# Reshaping a nanobody against a RelE/ParE toxin

A tryptophan on a strand stands out in the otherwise helical binding site of this target, a Bacteroides RelE/ParE family toxin from a type II toxin-antitoxin system.

Target: MGIIWDYEALDDLEDILCYIEVQFSMKEARLFRQQIVHVTRNLCEFPFLGKVEPLLEDFKEMELRSIPVDRLCKLIYAVMNDNVFIIALWDTRRNPKTLEQESKGRLR

Starting nanobody: QVQLQESGGGLVQAGDSLRLSCAASGRTDSLNAMGWFRQAPGKEREFVAGIDLLLDAPHYADFVKGRFTISRDNVKNTVYLQMNSLKPEDTAVYYCAAKTRFRRIRNEENYDYWGQGTQVTVSS

Here is the predicted structure of the unmutated complex.
């Protein structure tokens, strides 16, 4: 099973990594990036490891799942056509309605 | 402290394919991404494709969609650009670039190291 990153999800990751580098260190940013690799690798083996995301349950075109990464964010993904499709990384402290609308907009 | 060497450019006809290579040498352990940019005569240099070196996650400019593929050799610090269905508009000098900081992969100002460029010419 493969990993496919939506371009806007990669932008989310780059923003988070830049934030961590500036606010903490390059070392911390590199550790977080390694956690993302670990999480996405685990999703390839266990695609349903994340839970159905409660904030996205009304999106019926596909089942949207989430899995936390380092308490700072959640990785939003779907399992489609034998691939794990990474849709967004959510900062867990942001407004849930804004995150919901942004993520649904990427899927149209 | 990082050197980039492009190869694979040349003269081809519209509809043909080319494969560009970029070998990185020196202190490559600090690199987080590599990419390809191009500059046509009289135009500004523009992003073509990039790849995150840990995630193996590709990025493409909108004009590339479906025609070019970026990849890398996991054993070597070498990045490839497979260019299919080439058009005369793809005629440019293609530059390999590499970066060390976590900033947007599409923005040329974020790249620390640059190759000399390889000419790609697509005739009609």
């Amino acid at each position: 099973m493969g990993i496919i990153w939506d371009y806007e999800a990669l932008d989310d990751l780059e923003d988070i990594l830049c934030y961590i580098e500036v606010q903490f260190s390059m070392k911390e940013a590199r550790l977080f990036r390694q956690q993302i690799v670990h999480v996405t690798r685990n999703l390839c083996e266990f695609p349903f490891l994340g839970k159905v995301e409660p904030l996205l349950e009304d999106f019926k075109e596909m089942e949207l799942r989430s899995i936390p990464v380092d308490r700072l964010c959640k990785l939003i993904y779907a399992v489609m056509n034998d691939n794990v499709f990474i849709i967004a990384l959510w900062d867990t402290r942001r407004n849930p309605k804004t995150l919901e609308q942004e993520s649904k907009g990427r899927l149209r | 402290q990082v050197q980039l060497q492009e190869s694979g450019g040349g003269l081809v006809q519209a509809g043909d394919s080319l494969r560009l290579s970029c070998a990185a040498s020196g202190r490559t352990d600090s690199l987080n991404a590599m990419g390809w940019f191009r500059q046509a005569p009289g135009k500004e240099r523009e992003f073509v494709a990039g790849i995150d070196l840990l995630l193996d996650a590709p990025h493409y400019a909108d004009f590339v969609k479906g025609r070019f593929t970026i990849s890398r050799d996991n054993v070597k610090n070498t990045v490839y650009l497979q260019m299919n269905s080439l058009k005369p508009e793809d005629t440019a000098v293609y530059y390999c670039a590499a970066k060390t900081r976590f900033r947007r992969i599409r923005n040329e100002e974020n790249y620390d190291y640059w190759g000399q460029g390889t000419q790609v010419t697509v005739s009609s």

All structures are modelled, so every binding outcome is a prediction rather than a measurement. Numbering is sequential along each chain. Substitutions are always in the nanobody, and each mutant is built on and compared with the running best.

## Asp56→Glu, Ile105→Arg

Is there any binding benefit from this pair?

Result: Yes, a predicted benefit, making this the running best. In CDR3, Arg105 keeps the backbone hydrogen bond to target Glu14 and adds packing and a salt bridge. Position 56 makes no steady contact either way. Charge pairing may help, but neither substitution is tested alone.

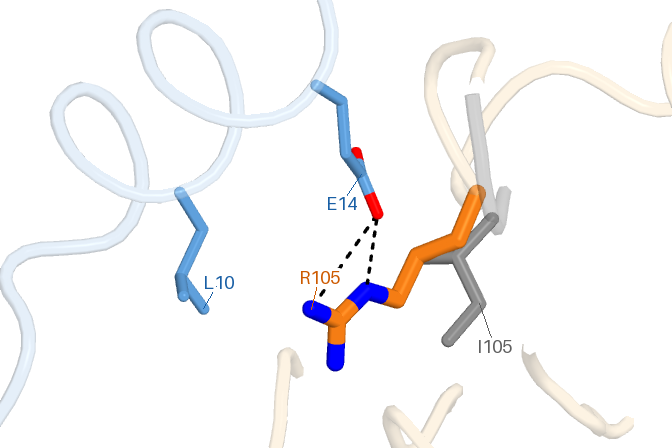
Ile105→Arg beside target Leu10 and Glu14, with the old side chain gray, the new orange and target residues blue. Each close-up shows one of several predicted models, with close polar atoms joined by dashes; the text goes by what most predictions agree on, which may be fewer bonds.

## Ala57→Ser, Lys99→Arg

After these substitutions, does binding go down?

Result: Yes, it is predicted to. In CDR2, position 57 trades target Trp5 for Leu10, while Arg99 gains a salt bridge to target Glu14. Polar serine may suit this hydrophobic patch poorly.

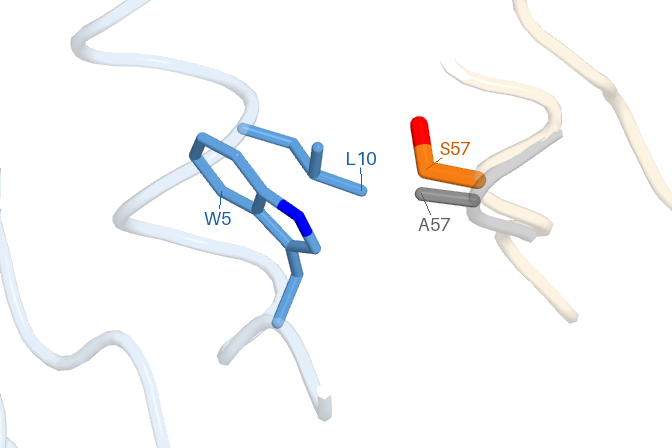
Ala57→Ser near target Trp5 and Leu10.

## Leu54→Val

Plainly, does Leu54→Val help or harm binding?

Result: It helps in the model and becomes the running best. Valine keeps target Arg33 but gives up Gln34 and Val37, while CDR1 gains hydrogen bonds to target Arg30 and Arg33. A shorter side chain may let the loops settle better.

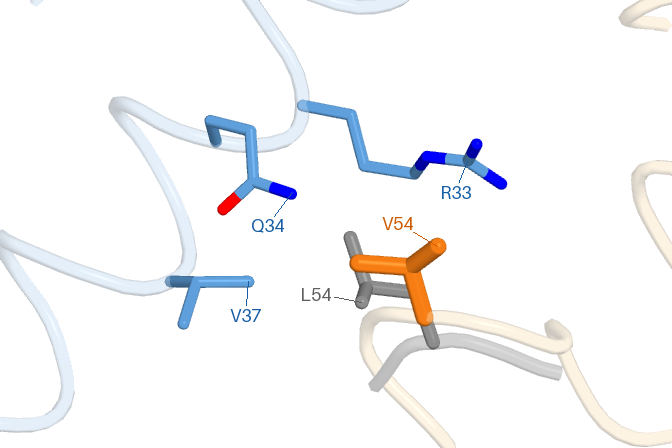
Leu54→Val near target Arg33, Gln34 and Val37.

## Asp52→Tyr, Asn107→Thr

What affinity change is expected?

Result: A decrease. Position 52 in CDR2 exchanges its salt bridge to target Arg33 for packing on Leu10 and Glu14, and CDR1 loses its bonds to target Arg30. Position 107 makes no steady contact before or after.

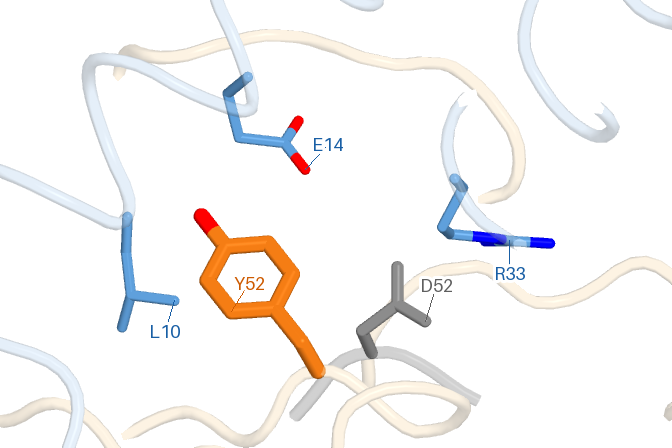
Asp52→Tyr among target Leu10, Glu14 and Arg33.

## Asp52→Tyr

Does Asp52→Tyr alone bring any benefit?

Result: None; it is a large predicted liability. Here the ring's packing apparently cannot repay the lost salt bridge to target Arg33 and CDR1 bonds. The contacts do not explain why Thr107 softened the loss.

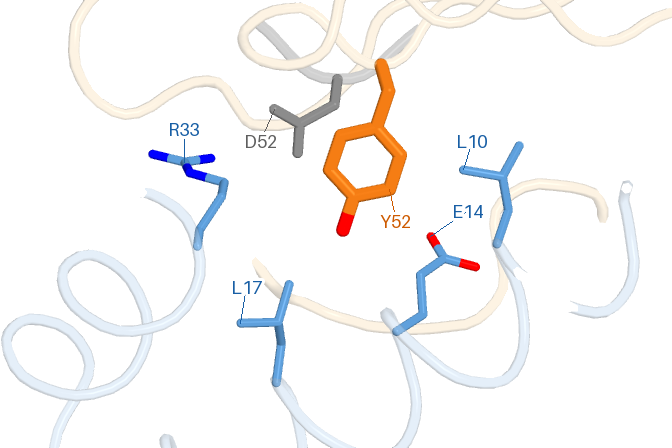
Asp52→Tyr with target Leu10, Glu14, Leu17 and Arg33.

## Asp52→Asn, Val54→Phe, Arg101→Gln

Does binding fall with this mutant?

Result: Yes, modelled binding falls sharply. Neutral Asn52 and Gln101 lose salt bridges to target Arg33 and Glu21 respectively and find no steady replacements, a plausible cost. Phe54, though bulkier, still packs only against target Arg33.

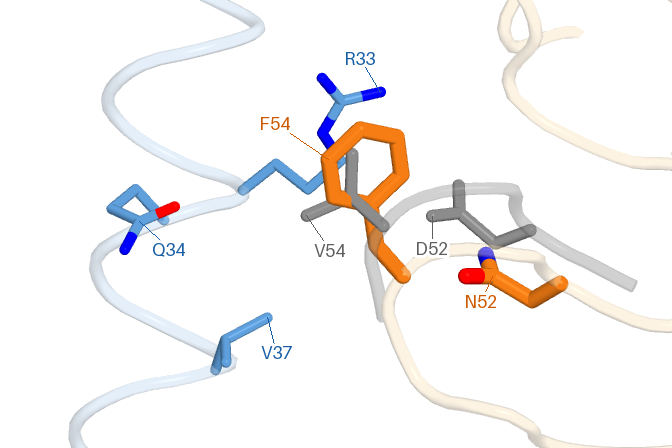
Val54→Phe and Asp52→Asn near target Arg33, Gln34 and Val37.

## Asp52→Tyr, Val54→Ala, Arg105→Ile

Do these three help or harm?

Result: They help predicted binding, giving a new running best. Tyr52 again abandons target Arg33 for Leu10 and Glu14, but now also hydrogen-bonds to Glu14. Ala54 still touches target Arg33, while Ile105 releases Leu10 and Glu14. Removing Arg105 may free that surface for tyrosine, although Ala54 could contribute too.

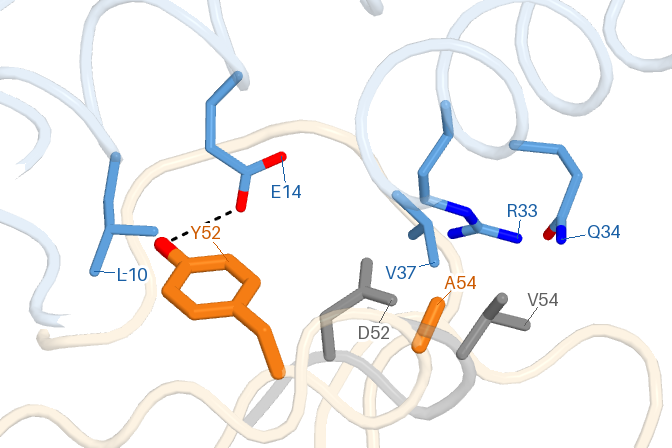
Asp52→Tyr and Val54→Ala with target Leu10, Glu14, Arg33, Gln34 and Val37.

## Asn32→Pro, Arg103→Pro, Arg106→Ile

What is the expected affinity change?

Result: A large decrease, with no reliable bound arrangement to inspect. In the running best, Asn32 hydrogen-bonds to target Glu14 and Arg33, Arg103 grazes Glu14 and Cys18, and Arg106 pairs with Asp11. The replacements lack these polar groups, and prolines may distort the loops.

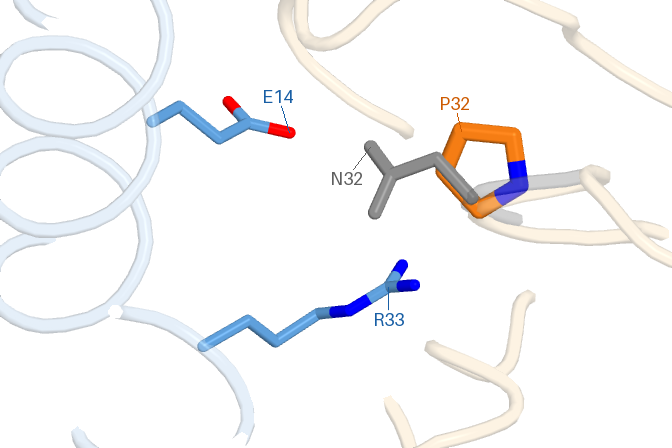
Asn32→Pro with target Glu14 and Arg33.

## Arg103→Tyr, Arg104→Val

Does binding benefit from this pair?

Result: No, it is a major liability in the model. Tyr103 gains packing on target Cys18 and a backbone bond to Glu14, but Val104 forfeits salt bridges to target Asp11 and Asp15. That acidic patch probably needs a positive partner.

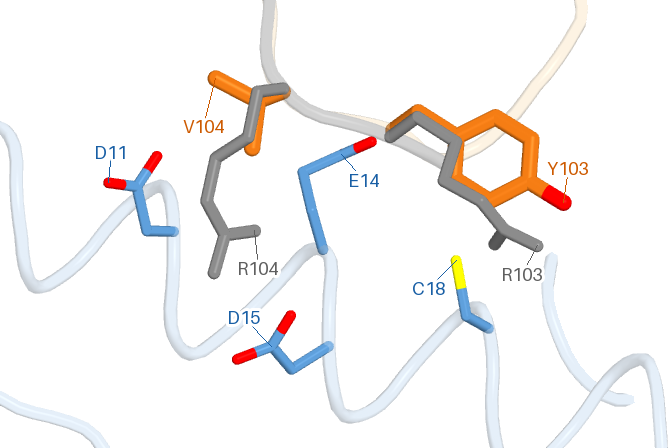
Arg104→Val and Arg103→Tyr along target Asp11, Glu14, Asp15 and Cys18.

## Ser30→Trp, Phe102→Leu, Arg103→Ile

Does this mutant bind less well?

Result: Yes, predicted binding drops. Trp30 packs against target Arg30, which serine only brushed, and Ile103 remains marginal. In CDR3, Leu102 keeps target Leu17, Glu21 and Met26 but loses Cys18 and Ala29, perhaps underfilling the ring's space.

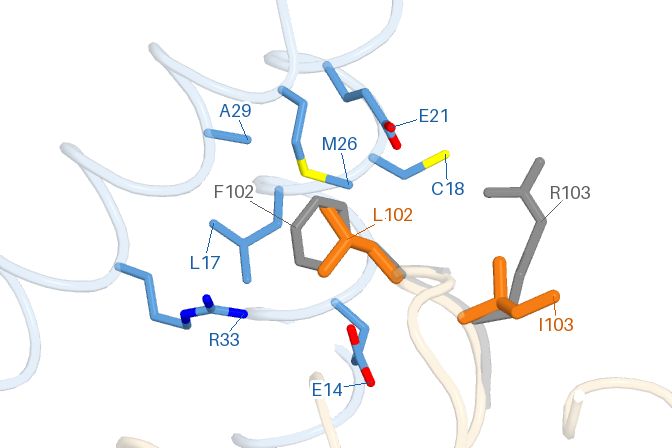
Phe102→Leu and Arg103→Ile near target Glu14, Leu17, Cys18, Glu21, Met26 and Ala29.

## Phe102→Lys

Put plainly, does Phe102→Lys help or harm?

Result: It greatly harms modelled binding. Lysine gains a salt bridge to target Glu21, but loses Met26 and Ala29 and brings positive charge near Arg33. This single substitution suggests that hydrophobic filling matters more here than an ion pair.

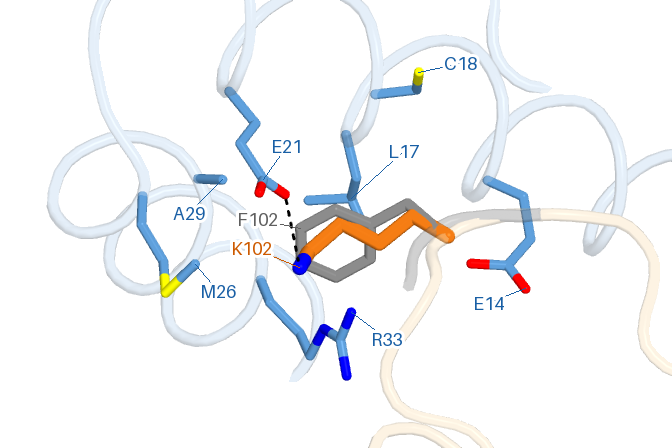
Phe102→Lys among target Leu17, Cys18, Glu21, Met26, Ala29 and Arg33.

## Tyr52→Glu, Arg103→Tyr

How is affinity expected to change?

Result: It decreases steeply. Glu52 recovers a salt bridge to target Arg33, and Tyr103 packs against target Cys18. However, the contacts from position 52 to target Leu10 and Glu14 vanish, as does Asn32's bond to Glu14, which may outweigh those gains.

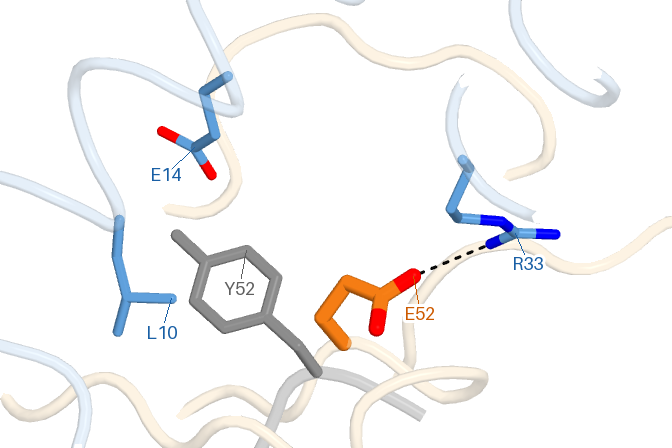
Tyr52→Glu with target Leu10, Glu14 and Arg33.

## Tyr52→His, Leu55→Trp, Pro58→Lys

Is there any benefit from these CDR2 substitutions?

Result: None; the predicted loss is large. His52 preserves tyrosine's contacts, position 58 remains peripheral, and Trp55 extends beyond target Trp5 and Leu13 to Leu10, Arg33 and Val37. Yet the nanobody loses Asn32's hydrogen bonds and Lys99's salt bridge to target Glu14. The added bulk may displace them.

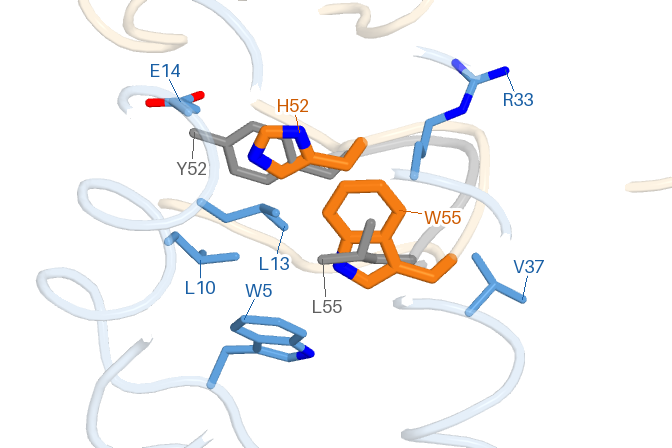
Leu55→Trp and Tyr52→His near target Trp5, Leu10, Leu13, Glu14, Arg33 and Val37.

## Tyr52→Ile, Phe102→Leu, Arg106→Leu

Does binding go down after these changes?

Result: Yes, it is predicted to plunge, and the model finds no trustworthy placement. Two packing rings and the charge paired with target Asp11 disappear together, so the blame cannot be divided.

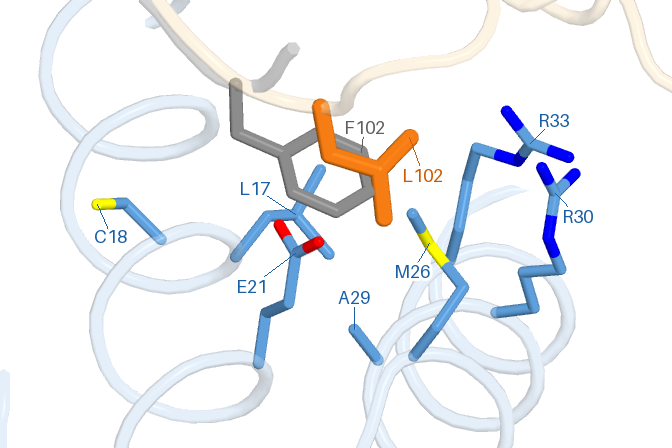
Phe102→Leu with target Leu17, Cys18, Glu21, Met26, Ala29, Arg30 and Arg33.

## Tyr52→Asp, Pro58→Leu, Phe102→Ser

Is this combination a help or a harm?

Result: A substantial predicted harm. Asp52 pairs with target Arg33 but sits near like-charged Glu14, and Leu58 barely reaches target Leu10. Ser102 hydrogen-bonds to target Glu21 but packs only against Leu17, probably leaving the hydrophobic patch underfilled.

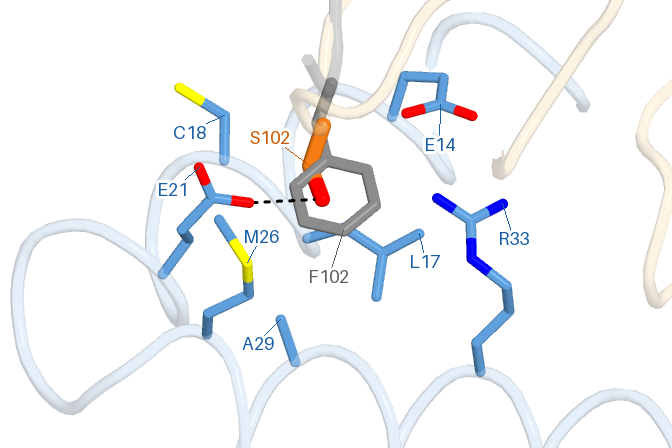
Phe102→Ser among target Leu17, Cys18, Glu21, Met26 and Ala29.

## Tyr52→Asp, Ala54→Asp, Phe102→Ser

What is this mutant's expected affinity change?

Result: A large decrease. Both aspartates form salt bridges to target Arg33, but Asp52 again approaches target Glu14, Ser102 sheds most of the ring's packing, and Asn32 loses its hydrogen bonds. Extra charge pairing apparently cannot compensate.

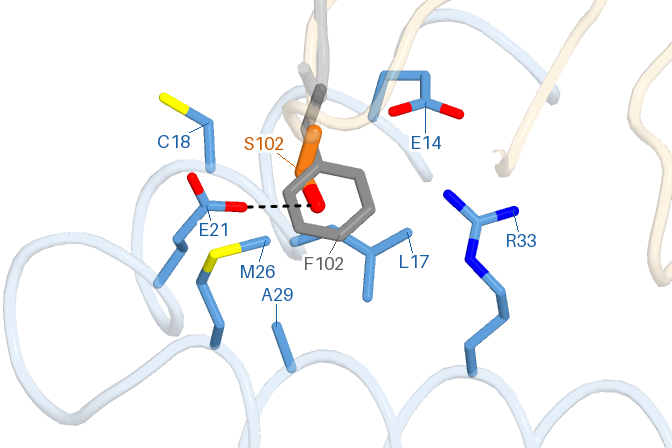
Phe102→Ser with target Leu17, Cys18, Glu21, Met26, Ala29 and Arg33.

## What the target wants

The overall best carries Asp52→Tyr, Leu54→Ala and Asp56→Glu, with position 105 back at isoleucine. It is predicted to bind far better than the start, through a confidently modelled interface.

Final nanobody: QVQLQESGGGLVQAGDSLRLSCAASGRTDSLNAMGWFRQAPGKEREFVAGIYLALEAPHYADFVKGRFTISRDNVKNTVYLQMNSLKPEDTAVYYCAAKTRFRRIRNEENYDYWGQGTQVTVSS

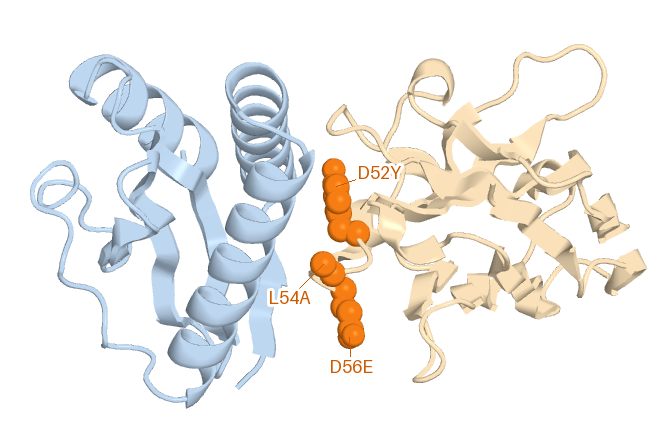
The final complex, with the target pale blue, the nanobody pale orange and side chains differing from the start as orange spheres.

The predictions favor phenylalanine at nanobody position 102, against target Leu17, Cys18, Glu21, Met26 and Ala29. They favor tyrosine at 52, over target Leu10 and Glu14, but only in the company of Ala54 and Ile105. Position 54 appears to suit a small side chain, while Leu55 and Ala57 provide modest hydrophobic cover for target Trp5.

The favored design also meets the target's acids with positive side chains: Arg104 for Asp11 and Asp15, Arg106 for Asp11, and Lys99 for Glu14. Its Asn32 hydrogen-bonds to both target Glu14 and Arg33.

The predictions discourage smaller or charged residues at 102 and, more tentatively because those substitutions come in groups, tryptophan at 55, new loop prolines and loss of Arg104 or Arg106. They also caution against trading aromatic packing for a salt bridge in this final arrangement.